Interviewer: The target is an EthD family reductase from Alteromonadales.

Target sequence: MLRVAVMYPNTIDADFDFDYFQYDHLPLVKKAYQAHGLVNLEFDIAVSTTGDNKAPYLAIAYLSFKDMAAFMAAMKAEGKMVNADVKNYTSIKPTIQISKSATC

Starting nanobody, numbered sequentially along the chain: DVQLVESGGGLVQAGGSLGLSCAASGTTTNIIFMGWYRQAPGKQREMVATSLGYGYLYYADSAKGRFTISRDNAKNTVYLQMNSLKPEDTAVYYCNYARLVGVFELEDYWGQGTQVTVSS

Here is the predicted structure of the unmutated complex.
């Protein structure tokens, strides 16, 4: 499975509407991509680190797709609409990591 | 913007080999996906192989073990070596270059396609 992590850096003056993200944006994303091989959508809201440092990310979204072909098809079909909604909850430029997911 | 030129298509007998290339010109900065799709008559266009960055290679099940994708980032060129060709590989082959925009959008570019015909 392919996993896409969308990580919002915890920077000074970062604006992030957690309620819009959780209750409006992520449901929109799920609905848009479920026809294009989206297998799972999860998210994290930062709590802390194991040290004395602030959490590096305010929030992280995890999208799991069947494979690379499904991911690219979803982005091509619905990505513009989904991307246009981001301004409604943040101006933060996220860090995006694409990984192969596995279980042990 | 980006202009893509495929070459290397043609007619080959089953079991034969072809090498495809796709050269990009124009503004190619931050293109991270370089790959190949194909479309047989009456079928949907399907991904054959794609390269992400320098290290990740994806192959469709129909291509695994027979096809090899490679890229030369200095020349903005992606290659597809096709070996052990079968009649079912007959299709128009398209190169596709793409970048991830914002959070969830791909901005992509397509070549005009090159015909590959595999005779039995």
């Amino acid at each position: 499975m392919l996993r896409v992590a969308v990580m919002y850096p915890n920077t000074i003056d970062a604006d992030f509407d957690f309620d819009y993200f959780q209750y409006d944006h992520l449901p929109l994303v799920k609905k848009a991509y479920q026809a294009h091989g989206l297998v799972n959508l999860e998210f994290d809201i930062a709590v802390s680190t194991t040290g004395d440092n602030k959490a590096p990310y305010l929030a992280i979204a995890y999208l799991s797709f069947k494979d690379m072909a499904a991911f690219m098809a979803a982005m091509k079909a619905e990505g513009k609409m989904v991307n246009a909604d981001v301004k409604n909850y943040t101006s933060i430029k996220p860090t995006i990591q694409i990984s192969k997911s596995a279980t042990c | 913007d980006v202009q893509l030129v495929e070459s290397g298509g043609g007619l080959v007998q089953a079991g034969g080999s072809l090498g495809l290339s796709c050269a990009a010109s124009g503004t190619t900065t931050n293109i991270i996906f370089m790959g190949w799709y194909r479309q047989a008559p009456g079928k949907q266009r399907e991904m054959v192989a794609t390269s992400l960055g320098y290290g990740y290679l994806y192959y469709a099940d129909s291509a695994k073990g027979r096809f090899t994708i490679s890229r030369d980032n200095a020349k903005n060129t992606v290659y597809l070596q096709m070996n052990s060709l079968k009649p079912e590989d007959t299709a128009v082959y398209y190169c596709n270059y793409a970048r991830l925009v914002g959070v969830f959008e791909l901005e992509d570019y397509w070549g005009q396609g090159t015909q590959v015909t595999v005779s039995s």

Designer: Every structure and outcome here is computed, so the verdicts reflect predictions rather than measured affinities.

Interviewer: The first round mutates the binder with F33→Q/Y58→F. What happens?

Designer: Predicted affinity is far lower, and no reliable binding pose emerges. In the starting design, F33 in CDR1 lies against target M68, F71 and M72, while Y58 in CDR2 hydrogen-bonds to target D67. Glutamine probably suits that greasy patch poorly, and phenylalanine lacks the bonding hydroxyl, but their effects can't be separated.

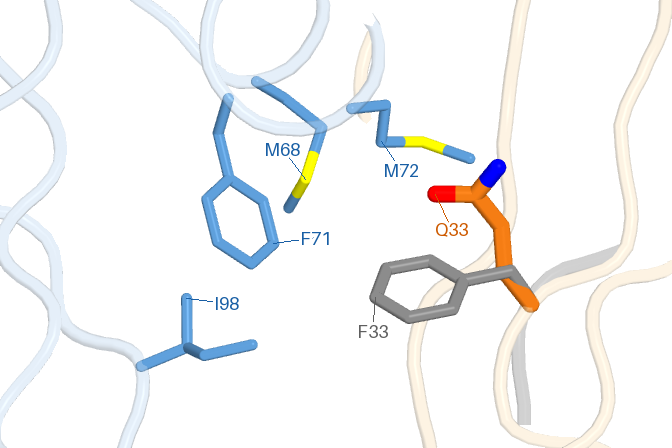
F33→Q laid onto the earlier pose, with the old side chain gray, the new one orange, and target M68, F71, M72 and I98 blue. Throughout, dashed lines are the polar contacts of just the one model drawn; some don't hold up in repeat predictions, and the text doesn't count them.

Interviewer: What about E105→H, in CDR3?

Designer: The modelled interaction gets stronger, making this the current lead. Histidine keeps glutamate's contacts with target G79 and K80, though not N83. Its neighbors gain backbone hydrogen bonds, F104 to target N83 and L106 to target M75. Some packing is lost elsewhere, but the loop seems better seated.

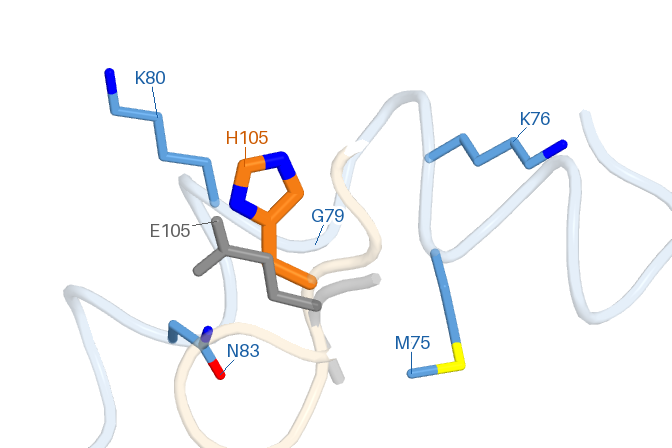
E105→H beside target G79, K80 and N83.

Interviewer: And F33→Y/F104→H?

Designer: Much weaker in the model, with no dependable pose. F33 was touching target M68 and M72, and F104 in CDR3 sat among target V6, V82, N83 and V86. Both mutations add polarity to largely hydrophobic contacts, and either could be responsible.

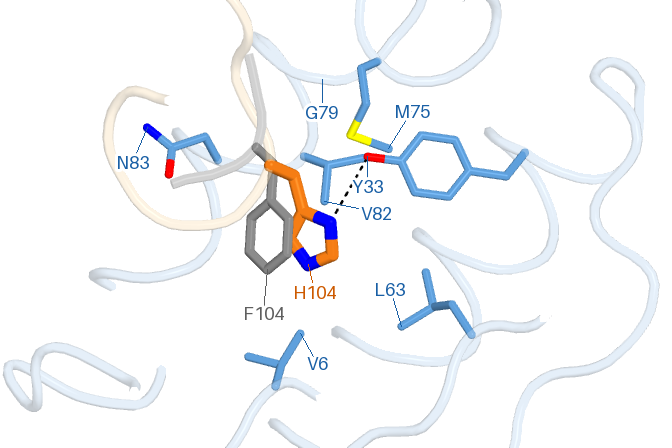
F104→H among target V6, Y33, V82 and N83.

Interviewer: How does T50→L in CDR2 fare?

Designer: Predicted affinity drops. Threonine only grazes target M68 and M72, and leucine presses against both. However, the backbone bonds from binder F104 and L106 disappear, so the extra bulk may shift CDR3 out of place.

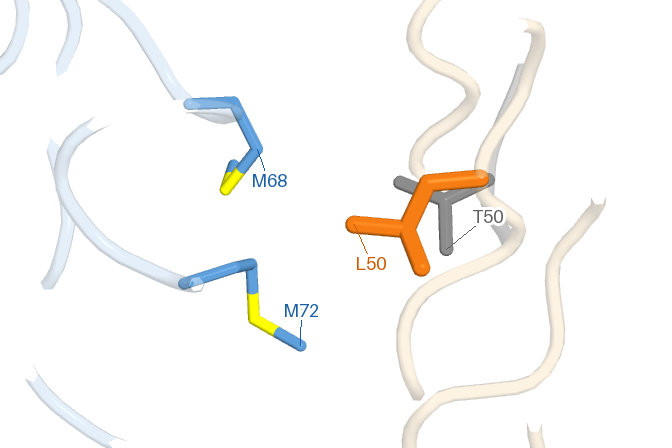
T50→L next to target M68 and M72.

Interviewer: Next is V101→H/F104→L, both in CDR3.

Designer: Predicted affinity is about the same, so the current lead stays. H101 loses valine's backbone bond to target N83. L104 trades phenylalanine's partners for target V4, F71, M75 and I96, and that alternative hydrophobic packing may compensate.

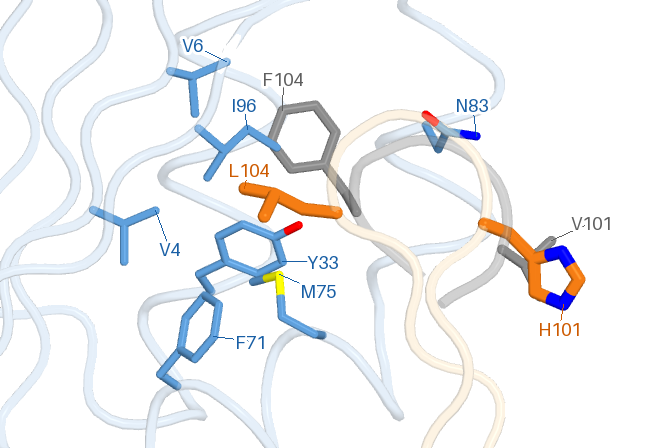
F104→L and V101→H with target V4, F71, M75, N83 and I96.

Interviewer: What does Y56→L/L106→H do?

Designer: It greatly weakens the modelled interaction, leaving no trustworthy pose. Y56 in CDR2 rested on target M68, and L106 lay along target M72, M75 and K76. A polar ring may fit badly between those methionines, though losing the tyrosine could also matter.

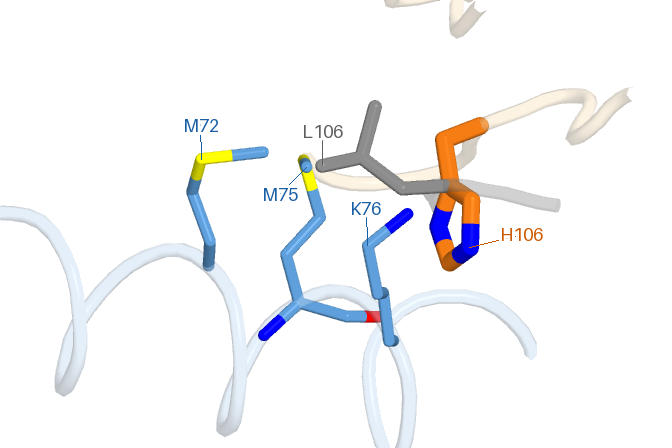
L106→H near target M72, M75 and K76.

Interviewer: And Y58→D/L100→P/G102→Q/L106→P?

Designer: Predicted affinity falls sharply, and the complex can't be placed with confidence. Binder L100 and G102 had little contact to lose, but Y58 touched target M68 and L106 bonded to target M75's backbone. Prolines restrict a loop and lack the backbone NH, so CDR3 may be distorted.

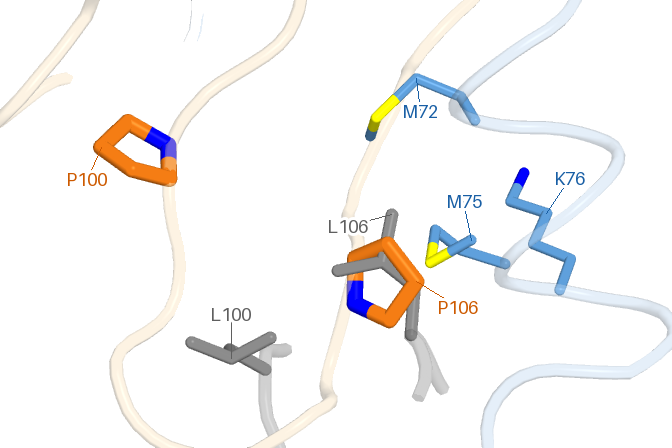
L106→P and L100→P with target M72, M75 and K76.

Interviewer: What comes of H105→Y?

Designer: The modelled interaction is essentially unchanged, and we keep histidine. Tyrosine meets the same target residues, G79 and K80, suggesting that either flat ring can cover this surface.

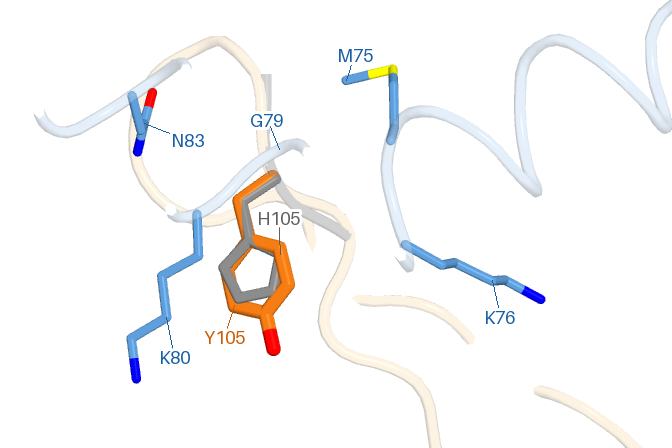
H105→Y beside target G79 and K80.

Interviewer: How about N96→W/G102→E/F104→Y/D108→I, all in CDR3?

Designer: Predicted affinity is much lower, without a credible pose. Binder N96 hydrogen-bonded to target K76, and D108 formed a salt bridge with it. Replacing both with hydrophobic residues could deprive that lysine of partners. The mutations at 102 and 104 can't be judged separately here.

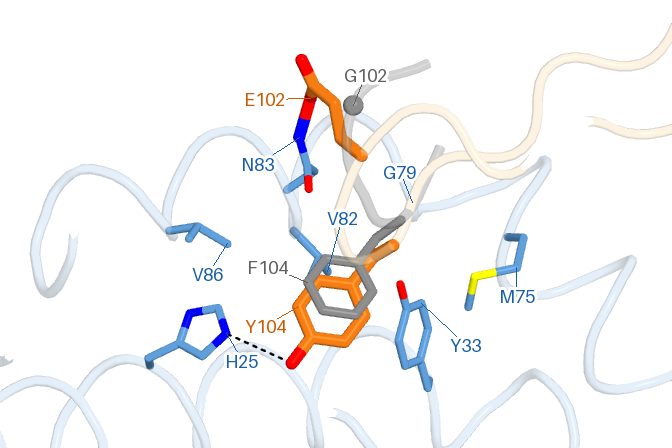
F104→Y and G102→E with target H25, Y33, V82, N83 and V86.

Interviewer: Then L52→A/Y54→G, in CDR2?

Designer: Predicted affinity rises, and this becomes the current lead. L52 only brushed target I98, Y54 had no lasting contact, and neither replacement has any. Framework residue M47 now reaches target M68. Trimming CDR2 may let the binder settle, but the contacts explain little.

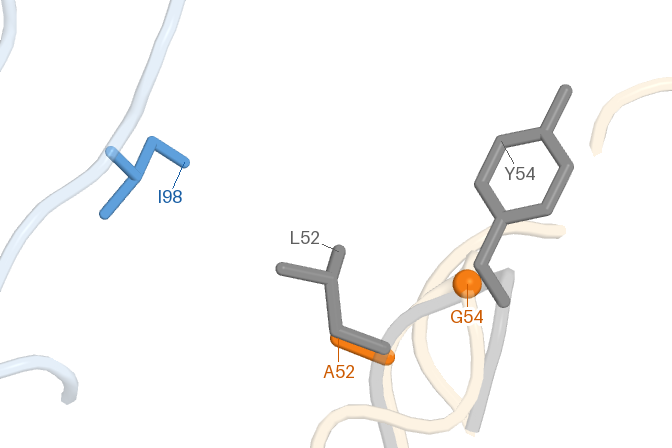
L52→A and Y54→G with target I98.

Interviewer: What follows from G102→N/L106→N?

Designer: The modelled interaction gets far weaker. N102 makes only glancing contacts. N106 bonds to target K76's backbone but gives up leucine's contact with target M72 and its backbone bond to M75. Binder Y37, in the framework, also loses its bond to K76. A new polar contact apparently can't offset these losses.

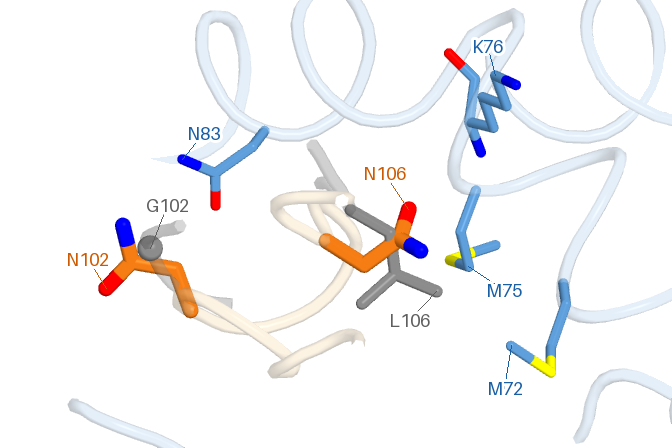
L106→N and G102→N with target M72, M75, K76 and N83.

Interviewer: And F33→I/D108→Q?

Designer: That brings a large drop in predicted affinity. Isoleucine still touches target M72, but neutral glutamine can't keep the salt bridge to target K76. Binder Y37 and N96 lose their bonds to that lysine too. I suspect D108 organizes this network, although it isn't mutated alone.

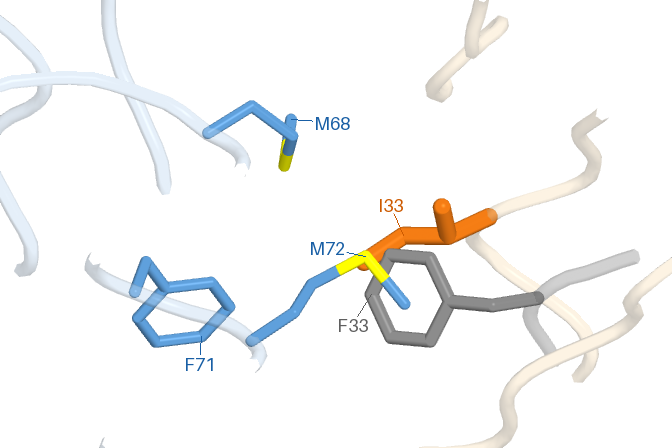
F33→I facing target M68, F71 and M72.

Interviewer: What about T50→V/Y58→F/H105→A/L106→M?

Designer: The modelled interaction is much weaker, although most contacts persist. F58 still meets target M68, A105 meets G79 and K80, and M106 meets M72, M75 and K76. The bond from 106 to M75's backbone goes, as does binder Y37's bond to K76. Similar packing may not suffice without them.

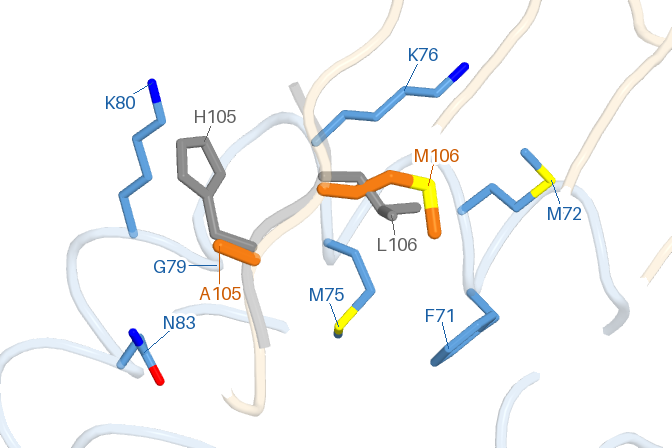
L106→M and H105→A along target M72, M75, K76, G79 and K80.

Interviewer: How does F104→N fare by itself?

Designer: Predicted affinity is lower. Phenylalanine contacted target V6, V82, N83, V86 and I96, with a backbone bond to N83, whereas asparagine touches only target M75. It is probably too small and polar for this pocket.

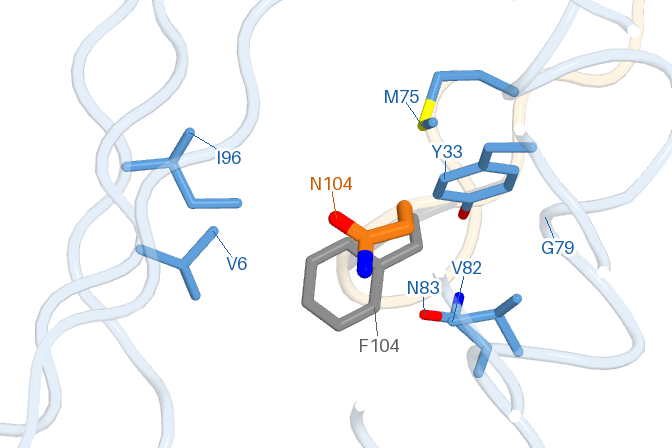
F104→N among target V6, M75, V82, N83 and I96.

Interviewer: And L57→A, in CDR2?

Designer: There is no real change in predicted affinity, so the current lead stands. Neither side chain has a steady contact with the target.

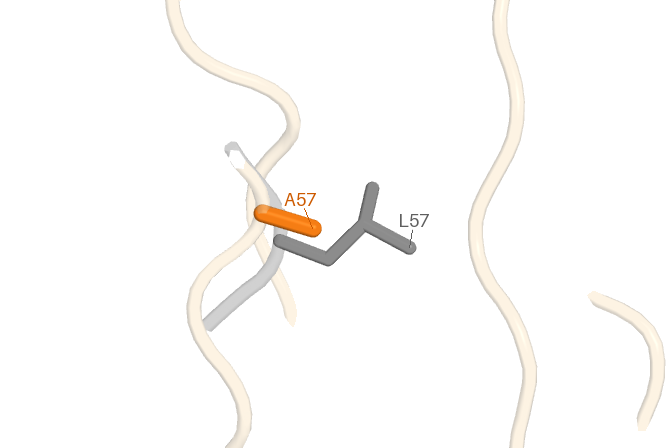
L57→A, with no target residue close enough to draw.

Interviewer: What does H105→D/L106→F give?

Designer: A far weaker modelled interaction. D105 stays by target K80 and reaches N83 but leaves G79. F106 touches only target M75, without the backbone bond, and binder F104 loses its bond to N83. CDR3 seems unseated, and Y58 regaining its bond to target D67 doesn't make up for it.

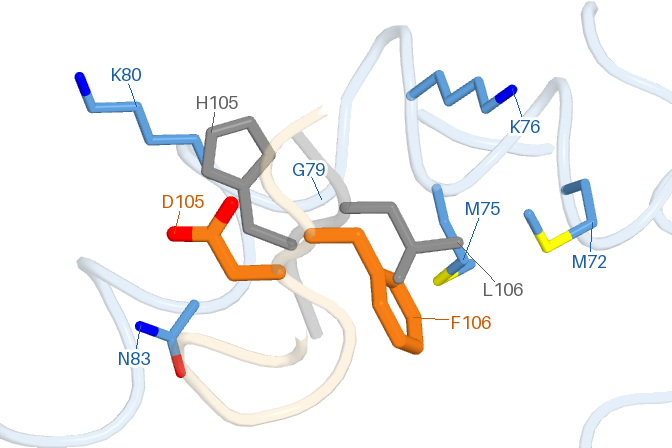
H105→D and L106→F with target M75, G79, K80 and N83.

Interviewer: Next is N30→G/I32→N/L57→A/F104→Y.

Designer: Predicted affinity is higher, and this is now the current lead. Binder positions 30 and 32 in CDR1, like 57, have no stable contact before or after. Y104 keeps target V82, N83 and V86, adds V29 and L63, and hydrogen-bonds to H25, with backbone-mediated bonds to Y33 and N83. Binder I31 and F33 also gain hydrophobic contacts. Tyrosine plausibly satisfies a polar spot in a greasy pocket, but the CDR1 mutations may share the credit.

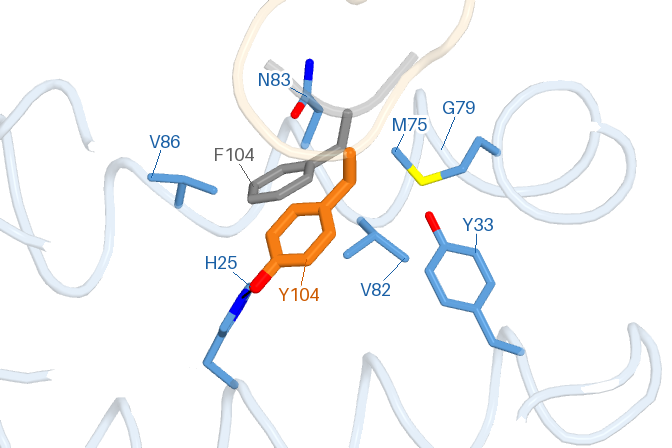
F104→Y among target H25, Y33, V82, N83 and V86.

Interviewer: And F33→I/Y56→E/Y58→N/G102→A?

Designer: The modelled interaction weakens greatly. I33 retains target M72 but loses M68, F71 and I98. E56 puts a negative charge near target D67, and N58 loses tyrosine's bond to that aspartate. A102 hardly contacts anything. Lost aromatic packing and charge repulsion probably both contribute.

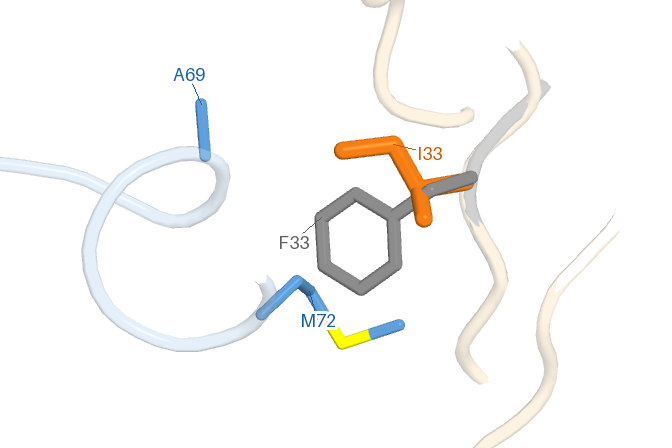
F33→I with target A69 and M72, the old binder laid onto the new pose.

Interviewer: What about G102→H/H105→S?

Designer: Predicted affinity is far lower. H102 gains contact with target N83, but S105 only skims the surface that histidine covered and loses its hydrogen bond to target K80's backbone. Binder V101's backbone bond to N83 also goes. Serine may be too small, or replacing glycine may strain the loop.

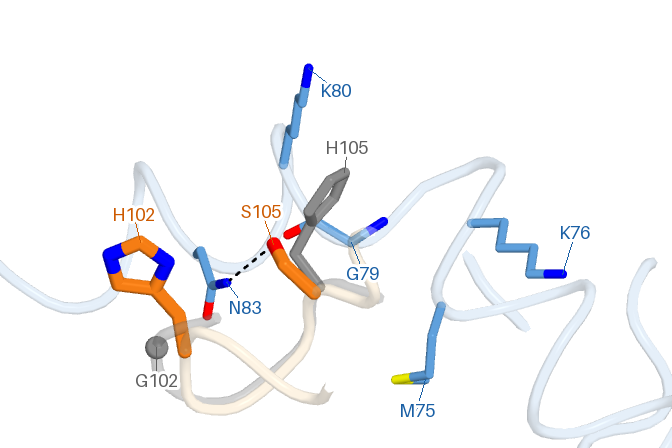
H105→S and G102→H with target G79, K80 and N83.

Interviewer: Which design comes out best overall?

Designer: The one carrying N30→G/I32→N/L52→A/Y54→G/L57→A/F104→Y/E105→H. Its predicted affinity is far higher than the starting design's, and its interface is modelled with confidence.

Final sequence: DVQLVESGGGLVQAGGSLGLSCAASGTTTGINFMGWYRQAPGKQREMVATSAGGGYAYYADSAKGRFTISRDNAKNTVYLQMNSLKPEDTAVYYCNYARLVGVYHLEDYWGQGTQVTVSS

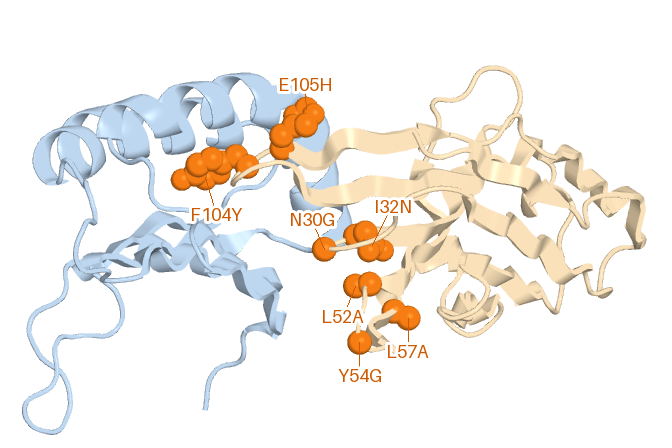
The final complex, with the target pale blue, the binder pale orange and side chains that differ from the start as orange spheres.

Interviewer: So what does this target want from a binder?

Designer: The predictions favor a CDR3 held by backbone bonds to target M75 and N83. Binder position 104 needs a sizeable, mostly hydrophobic side chain, and tyrosine there also reaches target H25. A ring, histidine or tyrosine, suits 105, and leucine suits 106. Binder F33 covers the target's hydrophobic M68, F71 and M72, while Y56 and Y58 flank M68, with Y58 bonding to D67. Target K76 is best met by binder D108, Y37 and N96.

They disfavor leucine's bulk at binder position 50, asparagine at 104 and, probably, negative charge near target D67. Every variant replacing binder F33, G102, L106 or D108 has much lower predicted affinity, though always alongside other mutations, so the cautious choice is to keep them all.